Client: The target is the accessory Sec system protein Asp3, from Lactobacillaceae: MNFEIKWYQDNSDYFFYGSKVKFNHDKSVSFRNDIMSPGTSIVRWSSKLPFQSNRILMELPLLKRNQKYQLTVDSKSIPENKFFVLITFFDRFDNKVGMEVIKNSNQEFVYLEDAYNYQIELINKGARIIEFDKLVISDSVD

The starting minibinder is: NKEKKELEKEIEKLHDFFSKQMDKFIDESPEMSPDEIREILELFRKLYEVYKELIKKKFRKKQ

Modelled complex:
């Protein structure tokens, strides 16, 4: 499996207040905010689509419980390394049952046995500029 | 115009400080629960916004 997660203007849930966001022709996104609070979620993807969604594209893939995956983060910031990715796992009642902090450009995670759905967030750590291309979820090898 | 640049400079210093503290927190986060991580992120956001408003008030009174 190799699933690419893009930041789409119409499809992704993102925080725009006070920020400049450009959706480029190559489907990358240029984000700028010189003073966004560290700890703020910039963009979120969910495996559970909203009831009122008109979207035909799946934001996140269906994953197998207790299986290991790799998350590849194809994004850069100025200053360097000023964001991280957060994976949150939920049970069927939307209670948080787990979380993974993704700090590296390629990091393994396990889809929790108790998880019914999950979300992925790009979290600001002090970036002024983020050039985001994609996230990739793939099967873990060895 | 000069006061506006000074305001922006002070906010940038605040942002840099909080960014450095967040680096330290994240580097140490592997030993924290999901609820603890979320609570600390929220604390960072709230505290940063309070200090930013205090700085803005200081420069507003100069006008």
């Amino acid at each position: 499996m190799n699933f690419e997660i893009k930041w789409y203007q119409d499809n992704s849930d993102y925080f725009f207040y006070g920020s400049k966001v450009k959706f480029n022709h190559d489907k990358s996104v240029s984000f700028r905010n010189d003073i966004m609070s560290p700890g703020t979620s910039i963009v979120r993807w969910s495996s559970k689509l909203p009831f009122q969604s008109n979207r035909i594209l799946m934001e996140l893939p269906l994953l197998k419980r207790n299986q290991k995956y790799q998350l590849t983060v194809d994004s850069k910031s100025i200053p360097e390394n000023k964001f991280f990715v957060l994976i949150t796992f939920f049970d069927r009642f939307d209670n948080k049952v787990g979380m993974e902090v993704i700090k590296n450009s390629n990091q393994e995670f396990v889809y929790l046995e108790d998880a019914y759905n999950y979300q992925i967030e790009l979290i600001n750590k002090g970036a002024r500029i983020i050039e985001f291309d994609k996230l990739v979820i793939s099967d873990s090898v060895d | 115009n000069k006061e506006k640049k000074e305001l922006e400079k002070e906010i940038e210093k605040l942002h840099d400080f909080f960014s450095k503290q967040m680096d330290k927190f994240i580097d140490e986060s592997p030993e924290m629960s999901p609820d603890e991580i979320r609570e600390i992120l929220e604390l960072f956001r709230k505290l940063y916004e309070v200090y930013k408003e205090l700085i803005k008030k200081k420069f507003r009174k100069k006008q």

Consultant: Every structure and effect on binding here is a model's prediction, plausible but unmeasured.

Client: What does I11→Y/M22→F/L41→V/R45→Q do to the binder?

Consultant: It scores far below the start, and the model cannot place it reliably. Originally, the binder's first helix sets I11 against target I35, and M22 against P38 and K125. Its second helix sets L41 against target G39 and F84, and R45 against S37, G39 and T40. Reshaping them together may spoil the fit.

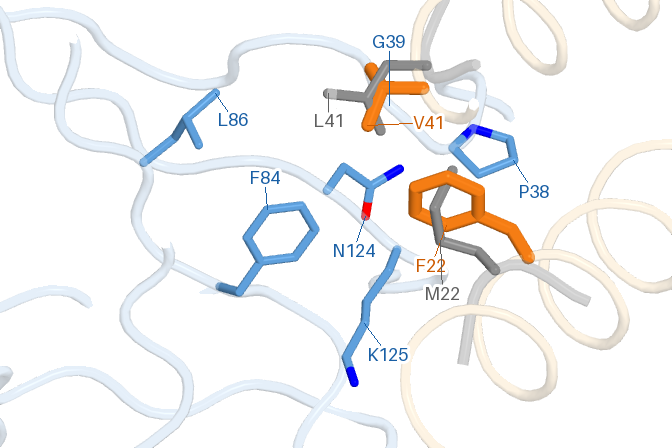
M22→F/L41→V near target P38, G39, F84 and K125, with old side chains gray, new ones orange and target residues blue. The close-ups each come from a single predicted structure, whose polar contacts are dashed; the text follows the consensus of the predictions, so the two can differ.

Client: What about I11→F/H15→G/S19→N/R45→Y?

Consultant: Binding is far less likely, by the model, and the pose is uncertain. H15 and S19 normally hydrogen-bond to the target's backbone at M36 and K125 respectively, and S19 also bonds to target K82. Glycine removes the histidine side chain and may loosen the helix.

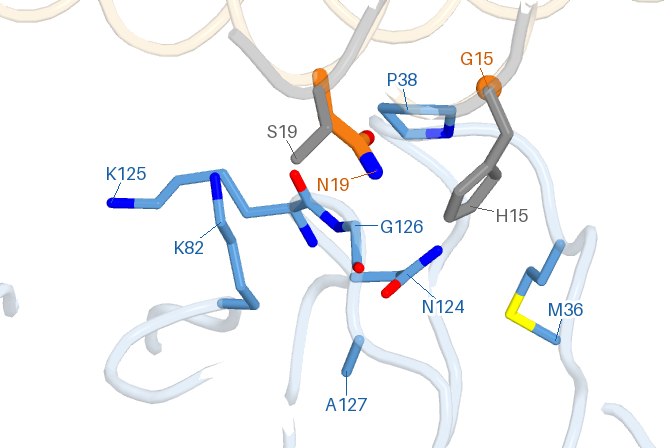
H15→G/S19→N, laid onto the earlier pose, near target M36, K82 and K125.

Client: And D16→S/D23→L/R45→K/Y48→M?

Consultant: This also scores far below the start, without a dependable pose. The mutations remove the acids that pair D16 with target R128 and D23 with target K82 and K125. Methionine also cannot reproduce Y48's hydrogen bond to the backbone of target I35.

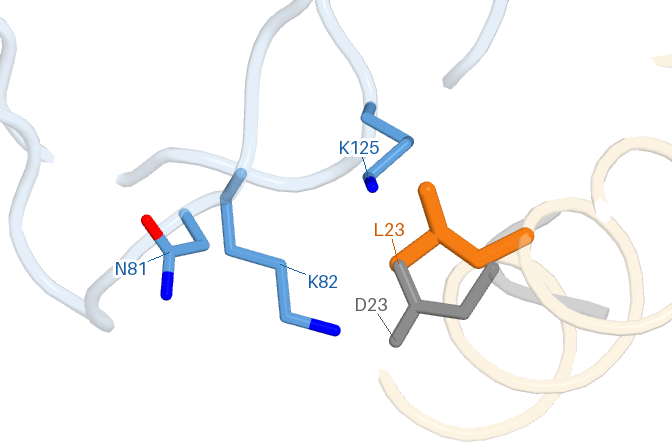
D23→L, laid onto the earlier pose, near target N81, K82 and K125.

Client: How does I11→E/S19→M/Y48→L/E49→V fare?

Consultant: The model finds it much less likely to bind and settles on no clear placement. Charge replaces the hydrophobic side chain beside target I35, while S19 and Y48 lose their hydroxyls, which may all contribute.

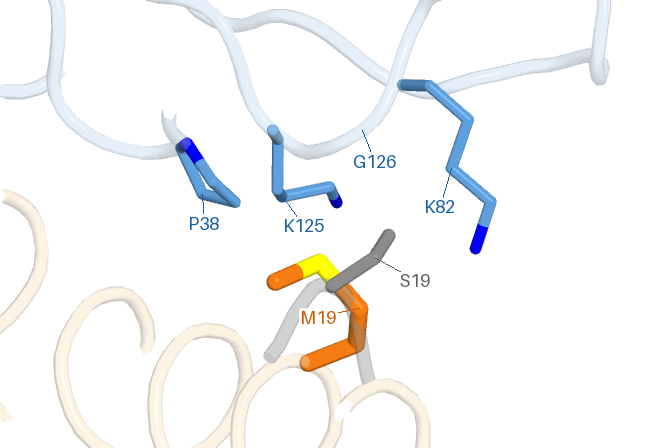
S19→M near target P38, K82, K125 and G126.

Client: What happens with H15→L/F18→H/M22→A/R38→A?

Consultant: It falls far below the start, with its position unresolved. Binder F18 and M22 both cover target P38, so making one polar and the other small could leave that proline poorly buried.

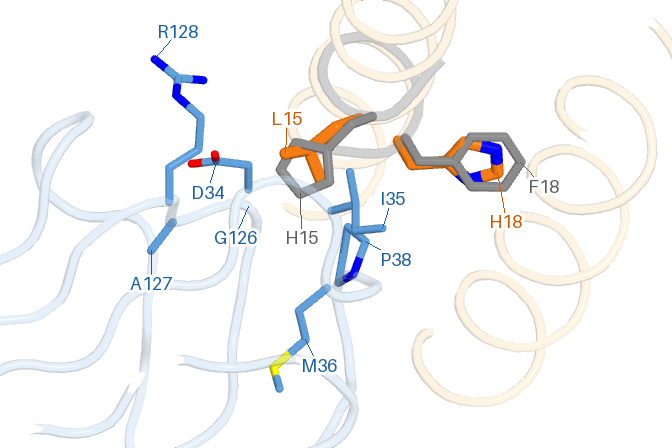
H15→L/F18→H near target I35, M36, P38 and G126.

Client: And I11→Y/M22→Q/I37→Y/E49→Q?

Consultant: Again the score is far lower and the pose unreliable. Bulky polar rings replace the isoleucines touching target I35 and M99, and an amide replaces the methionine over target P38. No single cause can be separated out.

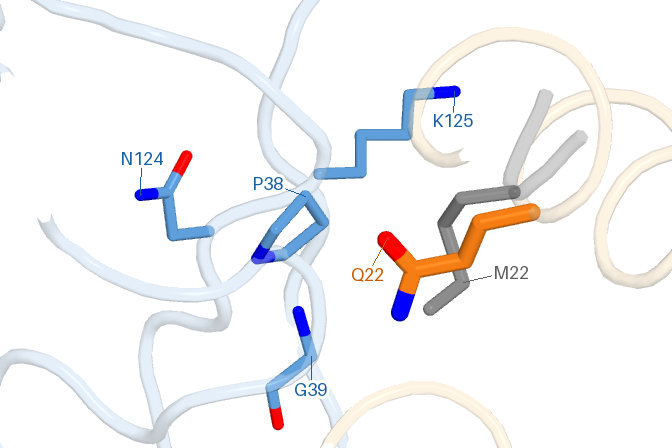
M22→Q near target P38, G39 and K125.

Client: What does the trial with I26→V/P34→M/L41→I/R45→K show?

Consultant: It scores above the start and becomes the best design so far. P34 touches only target G98 and M99, whereas the longer M34 also reaches K96 and V97 along that stretch. V26 and I41 retain their hydrophobic contacts with target F84, and K45 still lies against target G39 and T40. Binder D27 gains a salt bridge to target K103, and S29 meets target V101. The broader coverage may explain the gain.

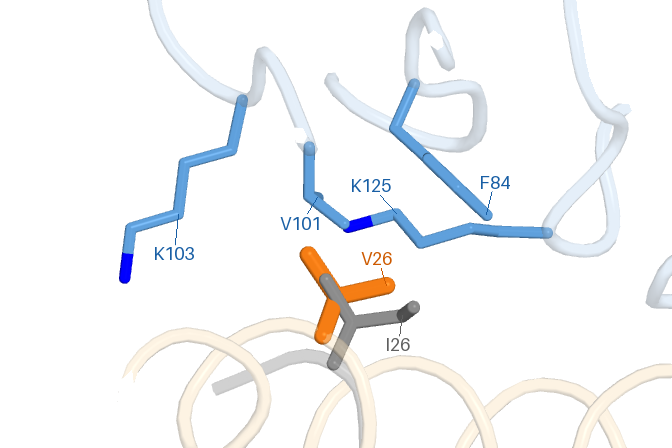
I26→V near target F84, V101, K103 and K125.

Client: From there, what about F18→I/D23→N/R38→K?

Consultant: By the model, it is far less likely to bind. I18 still touches target P38, but neutral N23 trades salt bridges with target K82 and K125 for a hydrogen bond and packing with K125. K38 loses the arginine's pairing with target E121, and hydrogen bonds from binder H15 and S19 disappear. Leaving the target's lysines without an acid is a plausible cost.

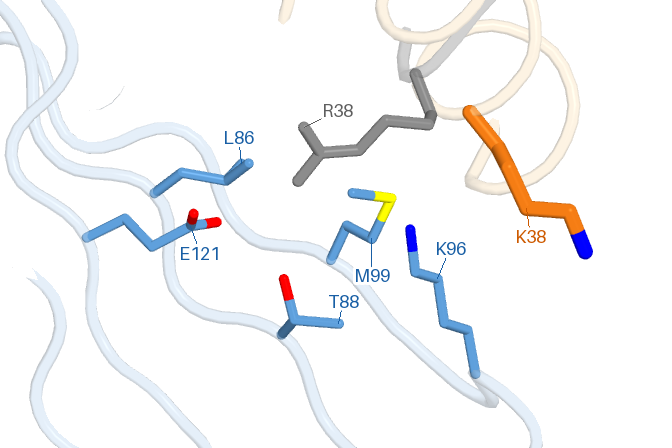
R38→K near target K96, M99 and E121.

Client: And H15→L/F25→G/R38→A/E49→D?

Consultant: That lands far below the best design so far, with no trustworthy pose. Binder F25 has no lasting target contact to lose, but glycine there could destabilize the first helix.

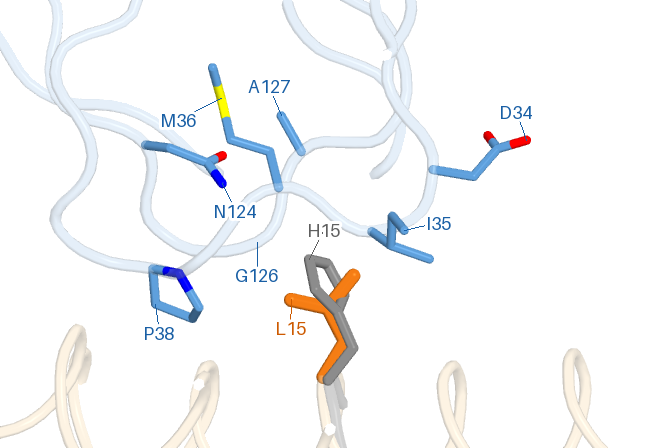
H15→L near target I35, M36, P38 and G126.

Client: What about H15→L/D27→E/K56→R?

Consultant: This one is more likely to bind, by the model, and is carried forward. L15 gives up the histidine's hydrogen bond to target M36 and contact with I35, but stays against P38 and G126. Binder Y48 now packs against target I35, E27 preserves the salt bridge to target K103, and R56 grazes I35. Leucine at 15 is evidently tolerated, so the earlier drops probably involve its companion mutations.

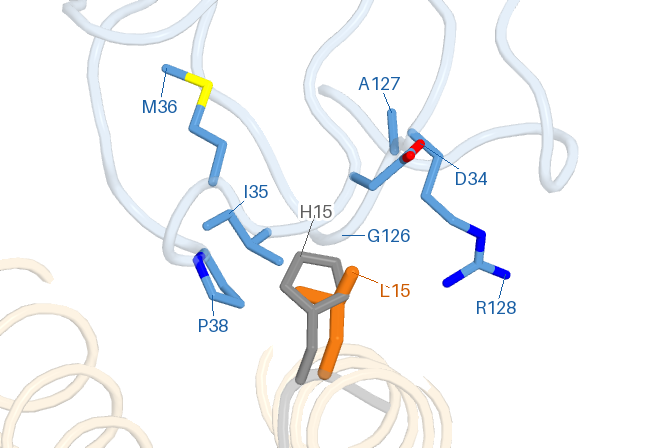
H15→L near target I35, M36, P38 and G126.

Client: How does S19→I/M34→I/F44→L/E49→Q compare?

Consultant: It scores below the best design so far. I19 sits against target K82 and G126 but cannot make serine's hydrogen bonds. The shorter I34 no longer reaches target K96, L44 loses a faint touch on target P38, and binder I11 leaves target I35. A new hydrogen bond from Q49 to target S37 apparently does not compensate.

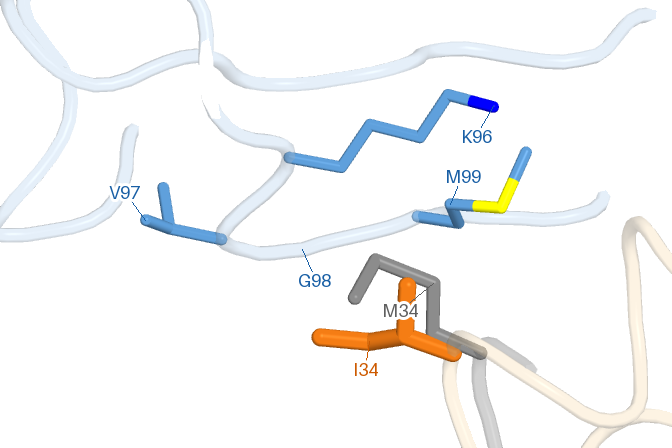
M34→I near target K96, V97, G98 and M99.

Client: And I11→Y/E27→R/S29→G/R56→Y?

Consultant: Predicted binding is much less likely. R27 replaces an attraction to target K103 with a like charge, leaving only a backbone hydrogen bond. G29 loses target V101, and binder positions 11, 48 and 56 all lose contact or bonding with target I35. Both ends of the interface appear to suffer.

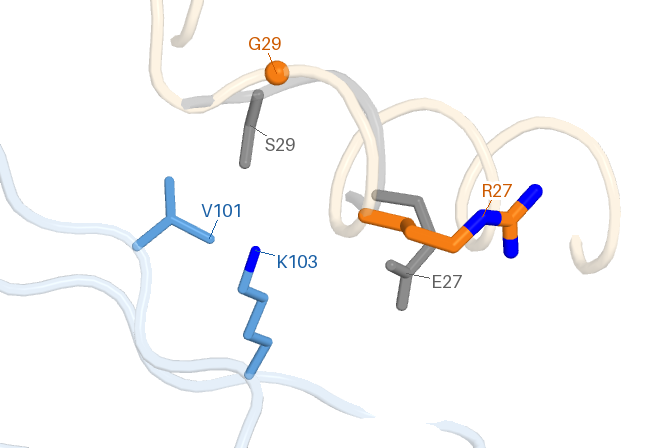
E27→R/S29→G near target V101 and K103.

Client: What does L15→F/F44→Y/K45→Q/K52→P do?

Consultant: The score drops far below the best design so far, and the placement is unclear. Proline probably disrupts the second helix, while phenylalanine may crowd the space L15 occupies beside target P38 and G126.

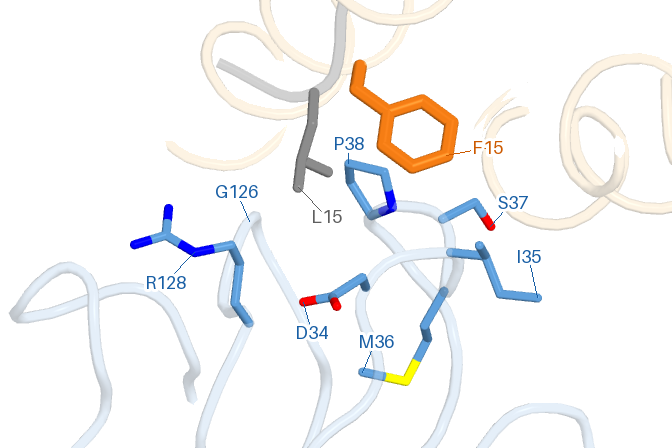
L15→F near target M36, P38 and G126.

Client: What about E12→R/M22→A/R38→A/F44→I?

Consultant: It scores higher, making it the new best design so far. A22 keeps target K125 but releases P38, which I44 now contacts more fully than F44 did. A38 still touches target M99 and removes a positive charge near target K96. Binder F25 joins the packing on target F84. R12 makes no lasting contact, and D16 loses its salt bridge to target R128. Better hydrophobic fit and less repulsion may outweigh that loss, though no mutation is tested alone.

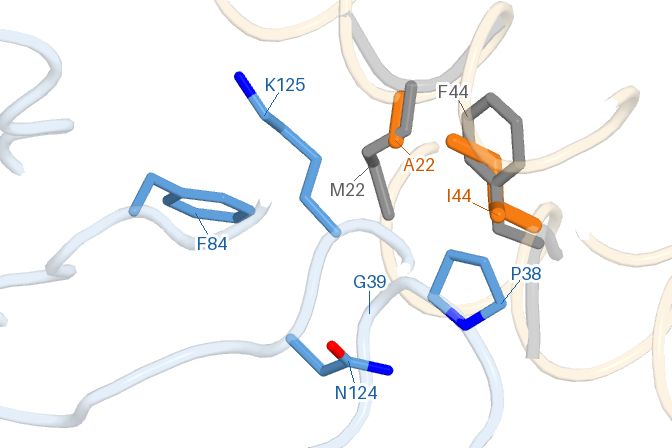
M22→A/F44→I near target P38, F84 and K125.

Client: And E6→L/D16→E/K20→R/E49→D?

Consultant: It scores about level, so the best design so far stands. Binder positions 6, 16 and 20 stay clear of the target before and after. D49 turns a light touch on target S37 into a hydrogen bond, without evident benefit.

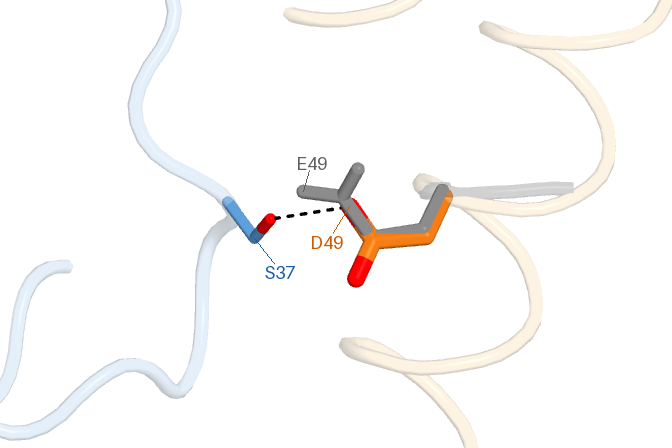
E49→D near target S37.

Client: How does L15→K/I37→V/A38→W/I44→W do?

Consultant: The model makes it far less likely to bind. K15 hydrogen-bonds to the target's backbone at N33, D34 and A127, but both it and W44 abandon target P38. V37 loses target V101, while W38 adds contact with target K96. The new contacts seem a poor exchange for the lost hydrophobic packing.

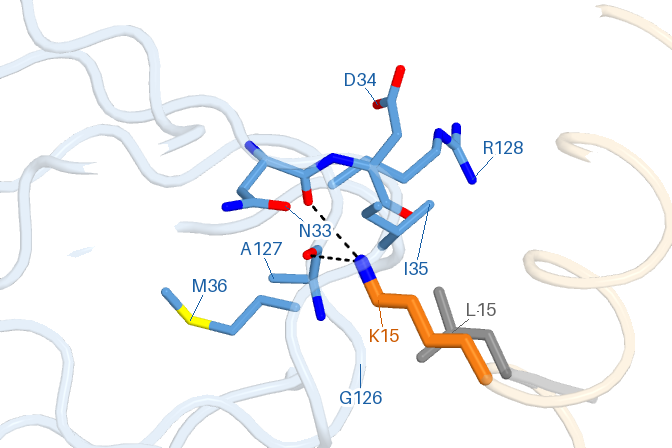
L15→K near target N33, D34, G126 and A127.

Client: And F18→Y/P30→W/K45→W/K52→I?

Consultant: It scores far below the best design so far. Y18 only brushes target P38, where F18 packs properly. W45 leaves target G39 and T40 for packing and a hydrogen bond at S37, while positions 30 and 52 lose marginal contacts. A poorer fit around the target's P38 loop is a likely reason.

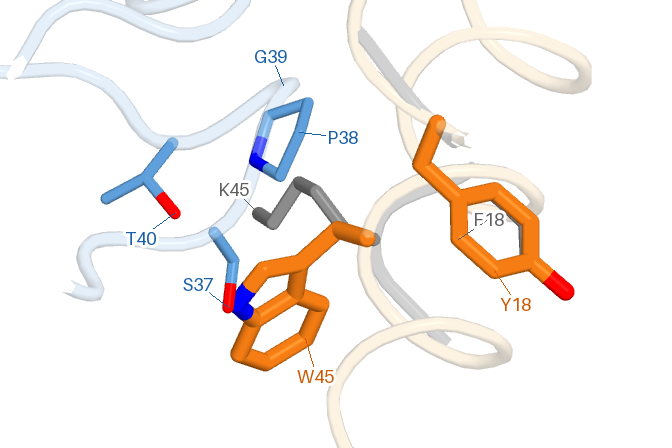
K45→W/F18→Y near target S37, P38, G39 and T40.

Client: Which design is best overall?

Consultant: The one combining I26→V/P34→M/L41→I/R45→K, H15→L/D27→E/K56→R and E12→R/M22→A/R38→A/F44→I. It scores far above the start, with a confidently predicted interface: NKEKKELEKEIRKLLDFFSKQADKFVEESPEMSMDEIAEIIELIKKLYEVYKELIRKKFRKKQ

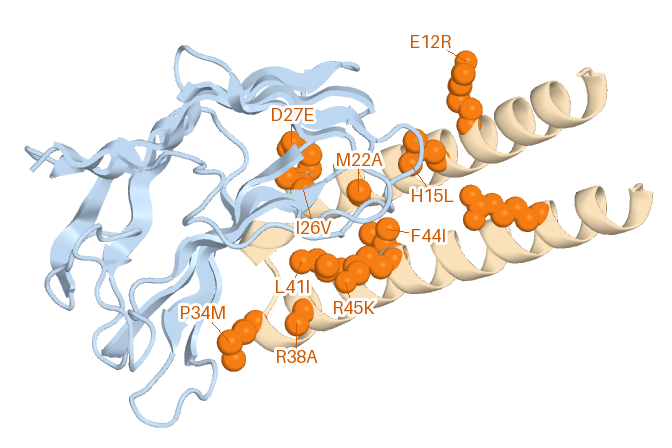
The final complex, with the target pale blue, the binder pale orange and side chains that differ from the start as orange spheres.

Client: What does this target want from a binder?

Consultant: The predictions favor hydrophobic cover for the target's I35 to T40 loop: binder L15, F18 and I44 around P38, I11 and Y48 on I35, and K45 along G39 and T40. On the target's strands, they favor F25, V26 and I41 against F84, and the long M34 with I37 around M99. Alanine suffices at binder positions 22 and 38.

The favored polar partners are acids at binder 23 and 27 for target K82, K125 and K103, and hydroxyls at S19 and Y48 for backbone hydrogen bonds.

Designs score lower when they lose those acids or hydroxyls, uncover target P38, replace binder I11, introduce tryptophan at the interface, or add glycine or proline within a helix. Since the mutations always come in groups, each of these preferences remains an inference.